# Tuning a minibinder against a plasmid stabilization protein

The target is a bacterial plasmid stabilization protein, possibly just one domain of it.

Target sequence: MEIIFYSAAQDEIFNIYDTTDEKWGEKQADNYISGLYETVGLAAKRQKNWRKYGDLAEDAKRPIYFVSYKRHCIFFEVIEEENAIGVIGVFHEAMDIPARLLDAIVSLGREPRA

The binding site spans helices and an N-terminal strand, mixing aromatic side chains with many acidic ones. The binder is a 64-residue minibinder that meets this surface with its first two helices.

Starting binder sequence: NEILEQVRRLMERLQRQGRLDPEVELNRARGRLVRPRRAGASEEEIRAAERELEEVIRRLLAAQ

Folding the sequences together gives this model.
């Protein structure tokens, strides 16, 4: 499958890079983001490790799946017409993930498709 | 912020091509611009970081 990052997910990835760089330096930030992108790439190739996220209201138009990388959870949907996964959000495990994910899904209703 | 808009468009293009390796390089170059801006670095330092980001963008576009 191809990979599409929605704009909010792109910003979240940069924020992870920026925060990691500020705390531990560029080498650690490069390594963390490289592993994050590799994990997304594997998810696009192999559905075996997908976990279904089941706590959403009926407002979700498509099933939402996730995979984990270190301290982050990567949430995505399947975009069948594009033969792609669409990365909805990337959230630290300590966050209020249900609230953050709901906000991200609501935001998608206002974003033009890329 | 025109250069950051160029970065966003390039990332979208690379994602459509299934190219994720260049995105680490783009995030690093973006960070090298954002960090000195946040710290109030000299105009010369900021312009140098902008030139570096522009070169990364140019190189990645030429590789298409």
């Amino acid at each position: 499958m191809e990979i599409i990052f929605y704009s909010a997910a792109q910003d979240e990835i940069f924020n992870i890079y920026d925060t990691t760089d500020e705390k531990w330096g560029e080498k650690q930030a490069d390594n963390y983001i490289s592993g994050l992108y590799e994990t997304v790439g594997l998810a696009a190739k192999r559905q075996k490790n997908w976990r279904k996220y089941g706590d959403l209201a009926e407002d979700a138009k498509r099933p939402i799946y996730f995979v984990s990388y270190k301290r982050h959870c990567i949430f995505f949907e399947v975009i069948e017409e594009e033969n792609a996964i669409g990365v909805i959000g990337v959230f630290h495990e300590a966050m209020d993930i249900p609230a953050r994910l709901l906000d991200a899904i609501v935001s998608l209703g206002r974003e033009p498709r890329a | 912020n025109e250069i950051l808009e160029q970065v966003r468009r390039l990332m979208e293009r690379l994602q459509r091509q299934g190219r994720l390796d260049p995105e680490v390089e783009l995030n690093r170059a973006r960070g090298r611009l954002v960090r000195p801006r946040r710290a109030g670095a000299s105009e010369e330092e900021i312009r140098a970081a902008e030139r570096e980001l522009e070169e990364v963008i140019r190189r990645l576009l030429a590789a298409q």

At the outset, the binder's second helix makes most of the contacts. Its Leu20, Glu23, Val24 and Asn27 sit around the target's Ile33 and Tyr37, while a run of arginines faces the target's Phe14, Tyr17 and nearby carboxylates. From the first helix, Gln15 reaches the target's Phe5 and Gln10.

Every structure and every effect on binding here is computed, not measured. Each variant mutates the best design so far and is compared with it.

## 1. Do Arg28 to Tyr and Arg30 to Tyr weaken binding?

Yes, predicted binding drops sharply. In the binder's second helix, Arg28 lies against the target's Tyr17 and Glu26 and forms a salt bridge with Asp30, while Arg30 rests on the target's Phe14. With both tyrosines, the model finds no reliable way to dock the binder. Removing two positive charges beside an acidic surface is a plausible cause, though the paired change can't show which matters more.

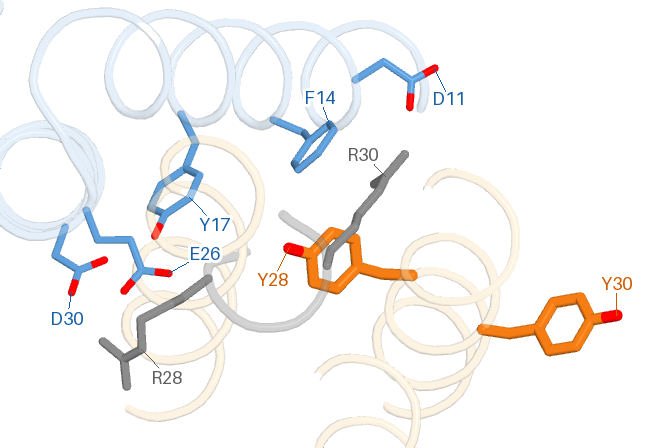
Arg28 to Tyr and Arg30 to Tyr, laid onto the earlier pose near the target's Phe14, Tyr17 and Asp30, with old side chains gray, new ones orange and target residues blue. Dashes in these pictures mark polar contacts in a single prediction; the text follows the consensus of the predictions, so the two can differ.

## 2. Are Arg32 to Asn and Arg35 to Tyr affinity-enhancing, affinity-reducing or neutral?

Strongly affinity-reducing, by the model's estimate. Further along the second helix, both arginines pair with the target's Glu26, and Arg35 also reaches its Asp21. Neither asparagine nor tyrosine can form a salt bridge, which may be why this variant has no convincing bound arrangement.

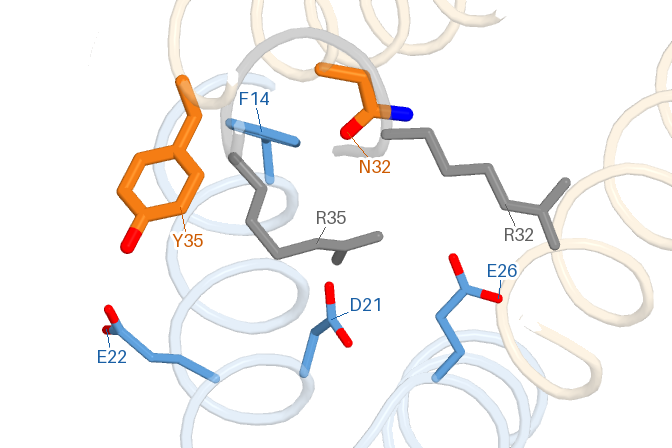
Arg32 to Asn and Arg35 to Tyr, laid onto the earlier pose near the target's Asp21, Glu22 and Glu26.

## 3. Can the Arg30 to Met variant out-bind the best design so far?

No, it is predicted to fall far short. Methionine is long and flexible, so it looks like a fair substitute for Arg30's packing against the target's Phe14, yet the binder's placement becomes uncertain. This time the mutation stands alone, suggesting that the position needs arginine's charged tip as well as its greasy stem.

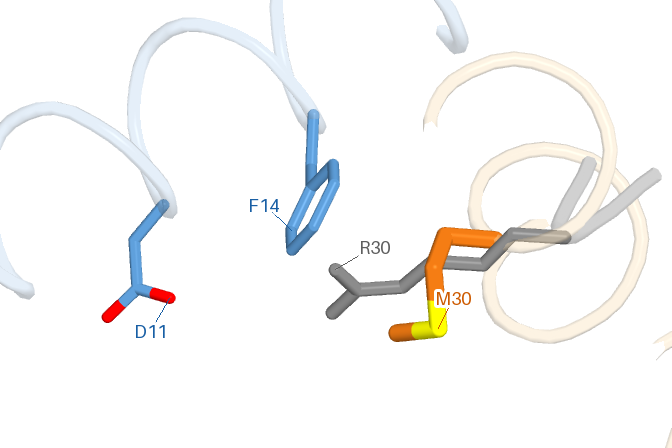
Arg30 to Met beside the target's Asp11 and Phe14.

## 4. Do Leu20 to Lys and Gly31 to Ser favour binding or disfavour it?

They favour it in the prediction. Early in the second helix, Leu20 packs against the target's Ile3 and Tyr37. Lysine keeps Tyr37 and trades Ile3 for Glu38, a natural partner for its charge. Gly31 only grazes the target's Phe14, whereas serine packs against Phe14 and Tyr17 and hydrogen bonds to Asp18 and Asp21. The binder's Gln15 also settles against the target's Gln10. Either mutation could be responsible, and both are carried forward.

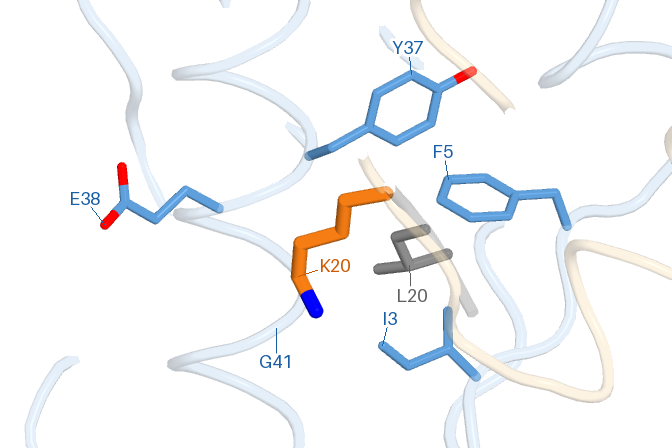
Leu20 to Lys near the target's Ile3, Tyr37 and Glu38.

## 5. Is the Ser31 to Arg variant worse at binding than the best design so far?

No, the two are comparable in the model. Arginine keeps serine's packing on the target's Phe14 and Tyr17 and replaces its hydrogen bonds with salt bridges to Asp18, Asp21 and Glu22. Meanwhile, the binder's Arg35 loses its own bridge to the target's Asp21. The arginines may be competing for a partner, cancelling any gain. Serine stays.

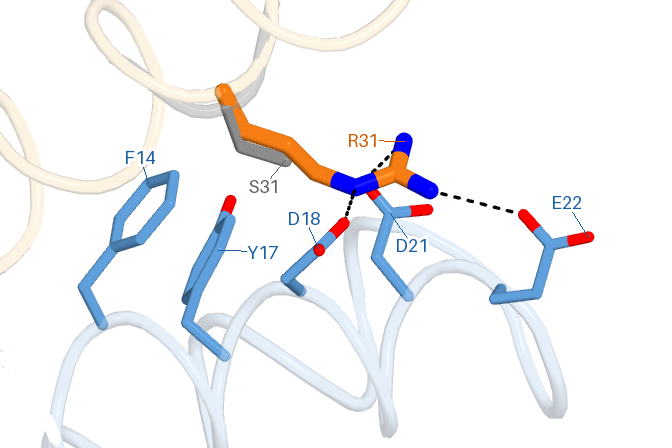
Ser31 to Arg among the target's Phe14, Tyr17, Asp18, Asp21 and Glu22.

## 6. Does Glu12 to Phe weaken binding?

No, predicted binding looks unaffected. Glu12, in the first helix, just brushes the target's Gln10. Phenylalanine packs against the target's Ser7 instead, while the binder's Lys20 loses its packing on Glu38. A small polar serine probably offers an aromatic ring little to bury, and the mutation is not kept.

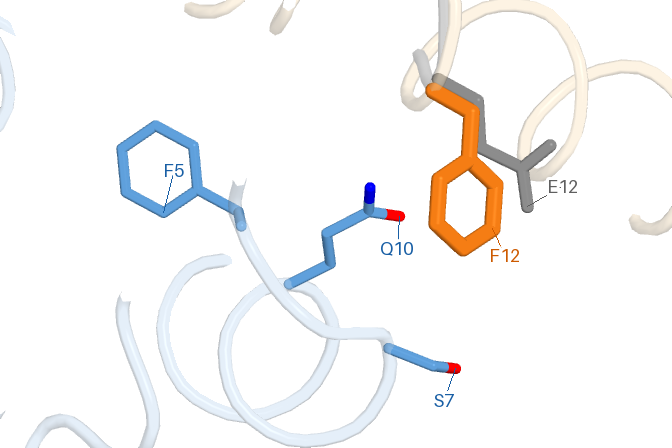
Glu12 to Phe near the target's Phe5, Ser7 and Gln10.

## 7. Are Arg16 to His and Arg35 to Asn affinity-enhancing, affinity-reducing or neutral?

Heavily affinity-reducing, according to the prediction. Arg16, in the first helix, makes only glancing contact with the target's Glu2, Ile3, Ile4 and Glu82, and Arg35 bridges to the target's Asp21. The variant yields no trustworthy complex. Both replacements are shorter and largely uncharged, so lost attraction to the acidic surface could explain it, but neither can be singled out.

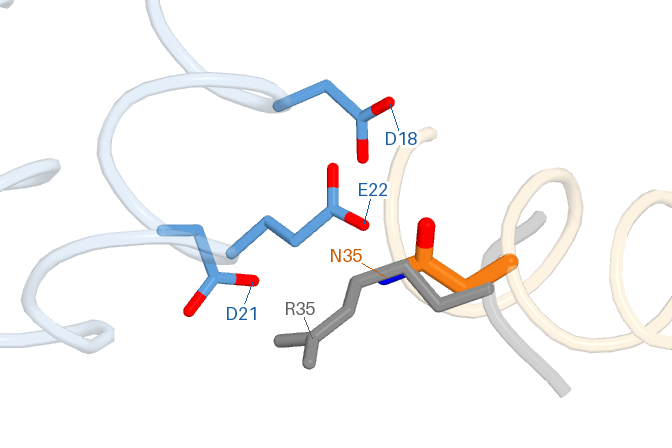
Arg35 to Asn near the target's Asp18, Asp21 and Glu22.

## 8. Can the variant with Asn27 to Trp and Arg32 to Lys out-bind the best design so far?

No, its computed binding is far poorer. Asn27 sits in the middle of the interface, lying against the target's Tyr17 and hydrogen bonding to Tyr37. Arg32 pairs with the target's Glu26. After the changes, no dependable pose emerges. Tryptophan may be too large for the space, or lysine may keep the charge but miss arginine's geometry.

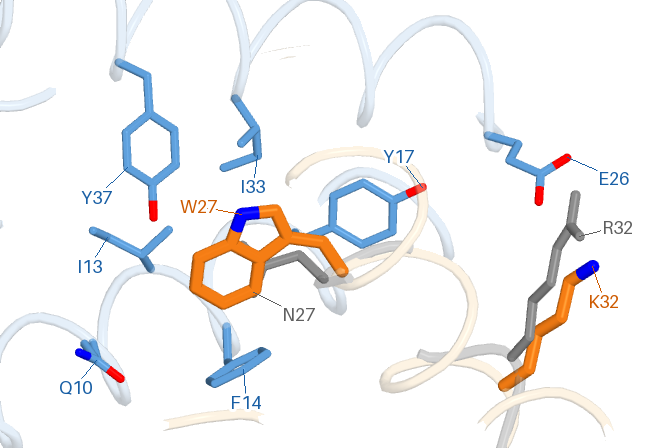
Asn27 to Trp and Arg32 to Lys, with the target's Tyr17, Glu26 and Tyr37.

## 9. Does Arg38 to Ile favour binding or disfavour it?

It disfavours it strongly in the model. Arg38 lies at the far end of the second helix's contact stretch, where it forms a salt bridge with the target's Asp18. With isoleucine, the binder can't be placed with confidence. The swap removes a charge and also introduces a side chain that branches close to the backbone, which can be awkward in a helix. This variant doesn't separate those effects.

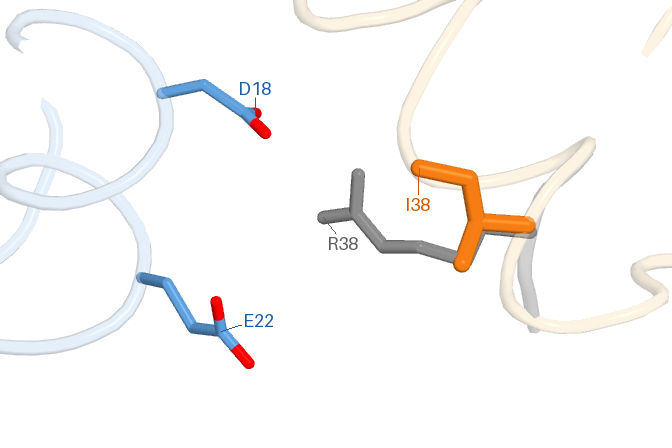
Arg38 to Ile, laid onto the earlier pose near the target's Asp18 and Glu22.

## 10. Is the Arg28 to Phe variant worse at binding than the best design so far?

Yes, much worse by prediction, and it has no well-defined docking position. Phenylalanine could in principle pack against the target's Tyr17, as Arg28 does. It cannot pair with the target's Asp30, however, and would put a nonpolar ring beside Glu26. Changing Arg28 alone is enough to upset the modelled interface.

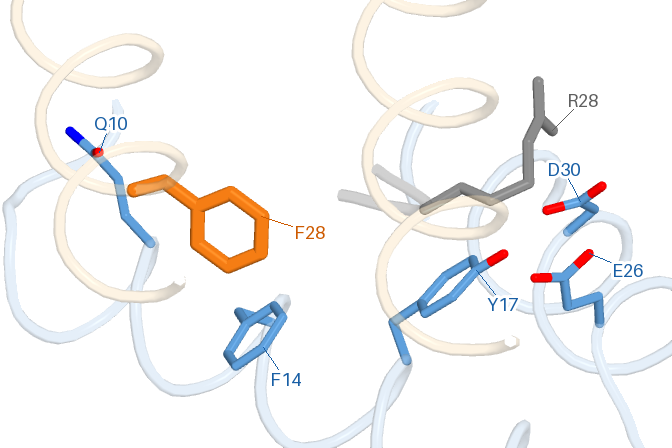
Arg28 to Phe, laid onto the earlier pose near the target's Tyr17, Glu26 and Asp30.

## 11. Do Gln15 to Asp and Ser31 to Tyr weaken binding?

Yes, they are expected to weaken it greatly. Gln15 packs against the target's Phe5 and Gln10 and hydrogen bonds to the latter, while Ser31 hydrogen bonds to the target's Asp18 and Asp21. The variant leaves the model unsure where the binder belongs. Aspartate brings negative charge to an acidic target, and tyrosine's rigid ring may not fit where flexible arginine did. Either could be at fault.

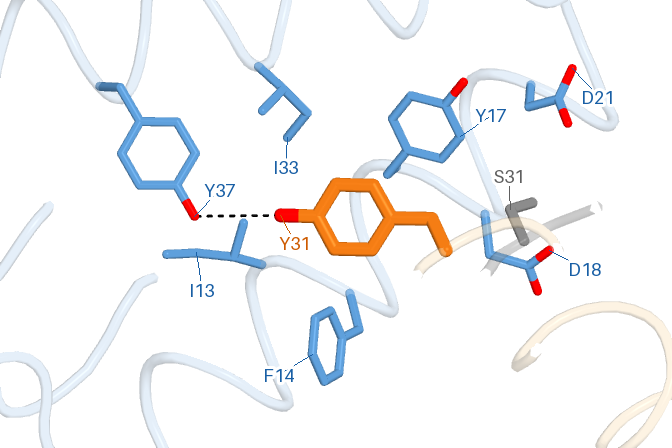
Ser31 to Tyr near the target's Phe14, Tyr17, Asp18 and Asp21.

## 12. Is Glu23 to Gln affinity-enhancing, affinity-reducing or neutral?

Strongly affinity-enhancing, as computed. This second-helix residue packs against the target's Tyr37 both before and after. Elsewhere, the binder's Gln15 trades its packing on the target's Gln10 for a hydrogen bond to the backbone of Phe5, and Lys20 gains one to the target's Ser34. Glutamine keeps glutamate's shape without its charge, so relief of repulsion from the acidic target is a likely explanation. Gln23 is carried forward.

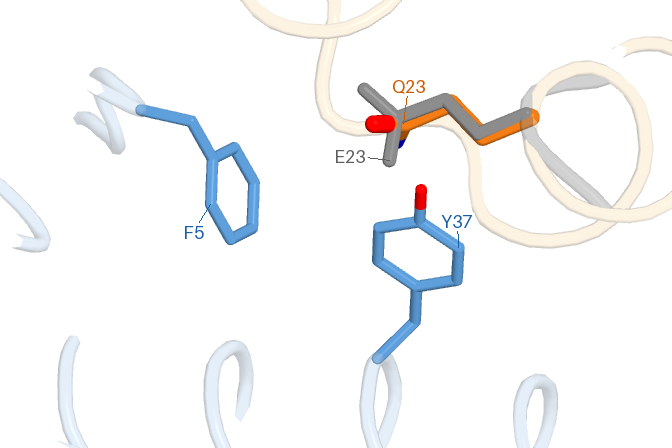
Glu23 to Gln beside the target's Phe5 and Tyr37.

## 13. Can the Arg28 to Glu variant out-bind the best design so far?

No, it trails badly in the prediction, with no credible bound pose. Where Arg28 pairs with the target's Asp30 and lies against Glu26, glutamate would face two like charges. Together with the phenylalanine result, this suggests the position needs a positive charge.

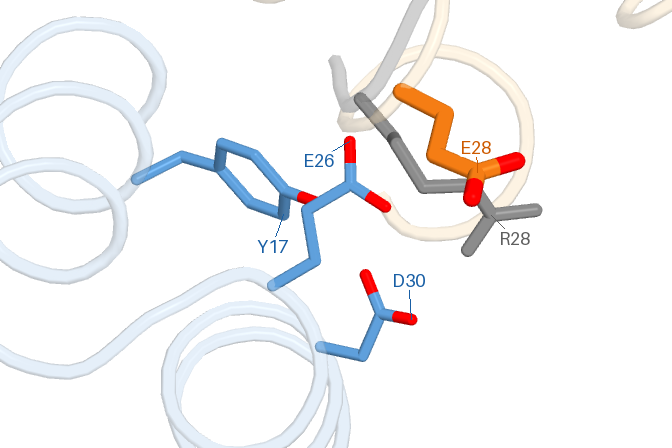
Arg28 to Glu, laid onto the earlier pose near the target's Tyr17, Glu26 and Asp30.

## 14. Do Gln15 to Asn and Pro22 to Ala favour binding or disfavour it?

The model says they favour it. The shorter Asn15 still packs on the target's Phe5 and hydrogen bonds to Gln10, but gives up the bond to Phe5's backbone. Position 22, early in the second helix, has no consistent target contact as proline or alanine. The binder's Lys20 and Val24 lose their packing on the target's Tyr37, and Lys20 loses its bond to Ser34.

These contacts don't explain the gain. Alanine might let the helix settle more comfortably, but neither mutation is tested alone. Both are kept.

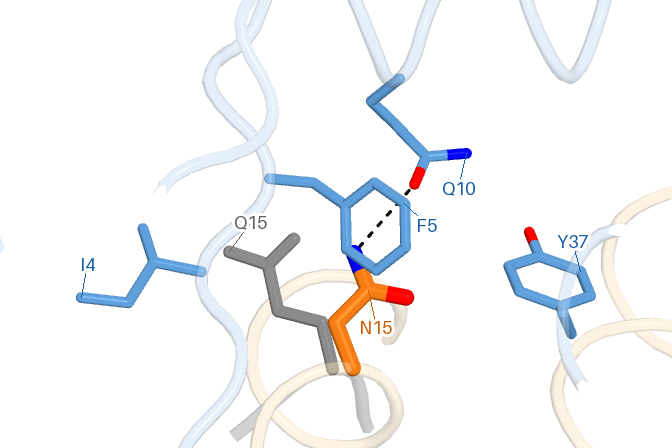
Gln15 to Asn near the target's Ile4, Phe5 and Gln10.

## 15. Is the Val24 to Arg variant worse at binding than the best design so far?

Yes, it is predicted to be worse. Val24, in the second helix, nestles against the target's Asp30, Ile33 and Ser34, and arginine retains only Asp30. The binder's Asn27 loses its hydrogen bond to the target's Tyr37, and Lys20 lets go of Ser34 and Glu38. New salt bridges, from the binder's Arg8 and Arg28 to the target's Asp11 and Glu26 respectively, apparently don't compensate. Even on an acidic target, this spot seems to prefer a compact nonpolar residue.

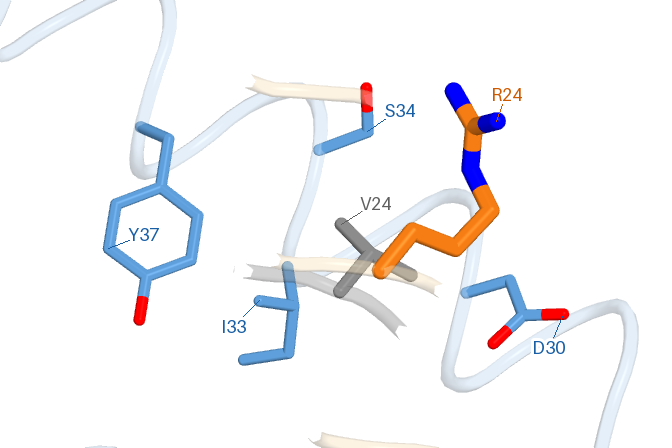
Val24 to Arg near the target's Asp30, Ile33, Ser34 and Tyr37.

## 16. Does Arg38 to Leu weaken binding?

No, it strengthens predicted binding. Leucine gives up the salt bridge to the target's Asp18 and makes no lasting contact of its own, and the binder's Ser31 and Val34 lose their packing on the target's Phe14. The gains come in the first helix: Arg8 pairs with the target's Asp11, and Arg16 pairs with Glu82 and forms a backbone-to-backbone hydrogen bond with Ile3. The binder may be shifting toward that side of the site.

The Arg38 bridge is therefore dispensable here. Leucine suits helices better than isoleucine, which could explain their opposite outcomes, though isoleucine was tried on an earlier design. Leu38 is carried forward.

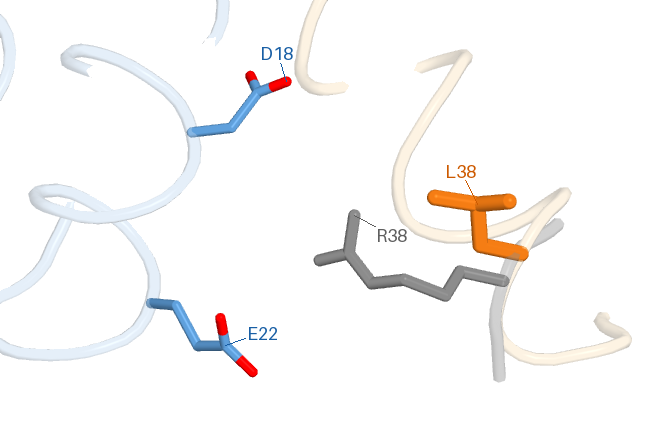
Arg38 to Leu near the target's Asp18 and Glu22.

## 17. Is Arg16 to Lys affinity-enhancing, affinity-reducing or neutral?

Sharply affinity-reducing in the model. By now, Arg16 bridges to the target's Glu2 and Glu82, packs on Ile4 and makes the backbone hydrogen bond with Ile3. Lysine only skims Glu2 and Ile3, and the binder's Arg8 loses its bridge to the target's Asp11. Charge alone appears insufficient: arginine's broad guanidinium group can probably engage both carboxylates in a way lysine's amine cannot. Arginine stays.

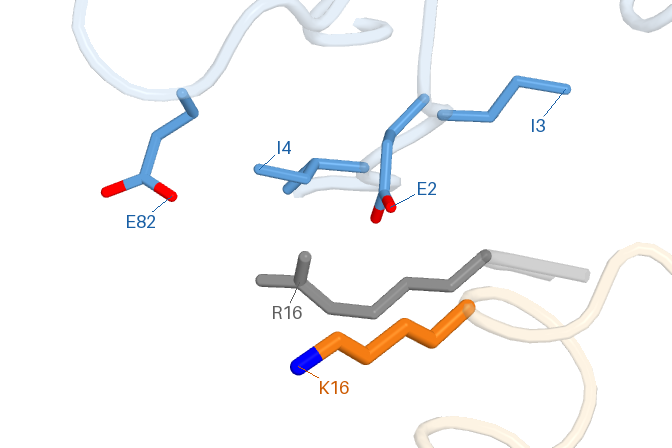
Arg16 to Lys beside the target's Glu2, Ile3, Ile4 and Glu82.

## What this target wants from a binder

The best design overall is variant 16, which carries Gln15 to Asn, Leu20 to Lys, Pro22 to Ala, Glu23 to Gln, Gly31 to Ser and Arg38 to Leu. Its interface is modelled with confidence, and its predicted binding is far better than the starting design's.

Final binder sequence: NEILEQVRRLMERLNRQGRKDAQVELNRARSRLVRPRLAGASEEEIRAAERELEEVIRRLLAAQ

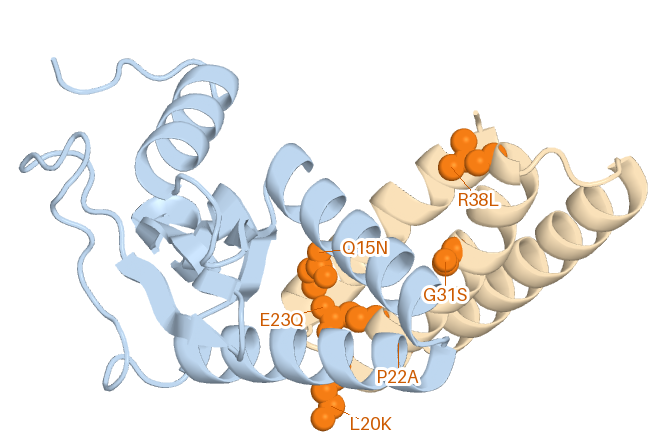
The final complex, with the target pale blue, the binder pale orange and the side chains that differ from the start as orange spheres.

The predictions favour well-placed arginines facing the target's acids. Single mutations support three most clearly: Arg16 at the target's Glu2 and Glu82, Arg28 at its Tyr17 and Asp30, and Arg30, which rests on its Phe14 and bridges to Asp18 in the final model. The binder's Arg32 and Arg35, paired with the target's Glu26 and Asp21, also look worth keeping, though they were only changed alongside other residues.

Around these, the models favour modest side chains on the binder: compact Val24 against the target's Ile33, neutral Gln23 on its Tyr37, and polar Asn15, Asn27 and Ser31 for hydrogen bonds. Lys20 complements the target's Glu38. The evidence for these last four comes mostly from paired mutations and modelled contacts.

The predictions argue against negative charge at binder positions 23 and 28, aromatic rings in place of the central arginines, and lysine as a stand-in for Arg16. Extra positive charge is no automatic help either: arginine gains nothing at position 31, lowers predicted binding at 24, and does less well than leucine at 38.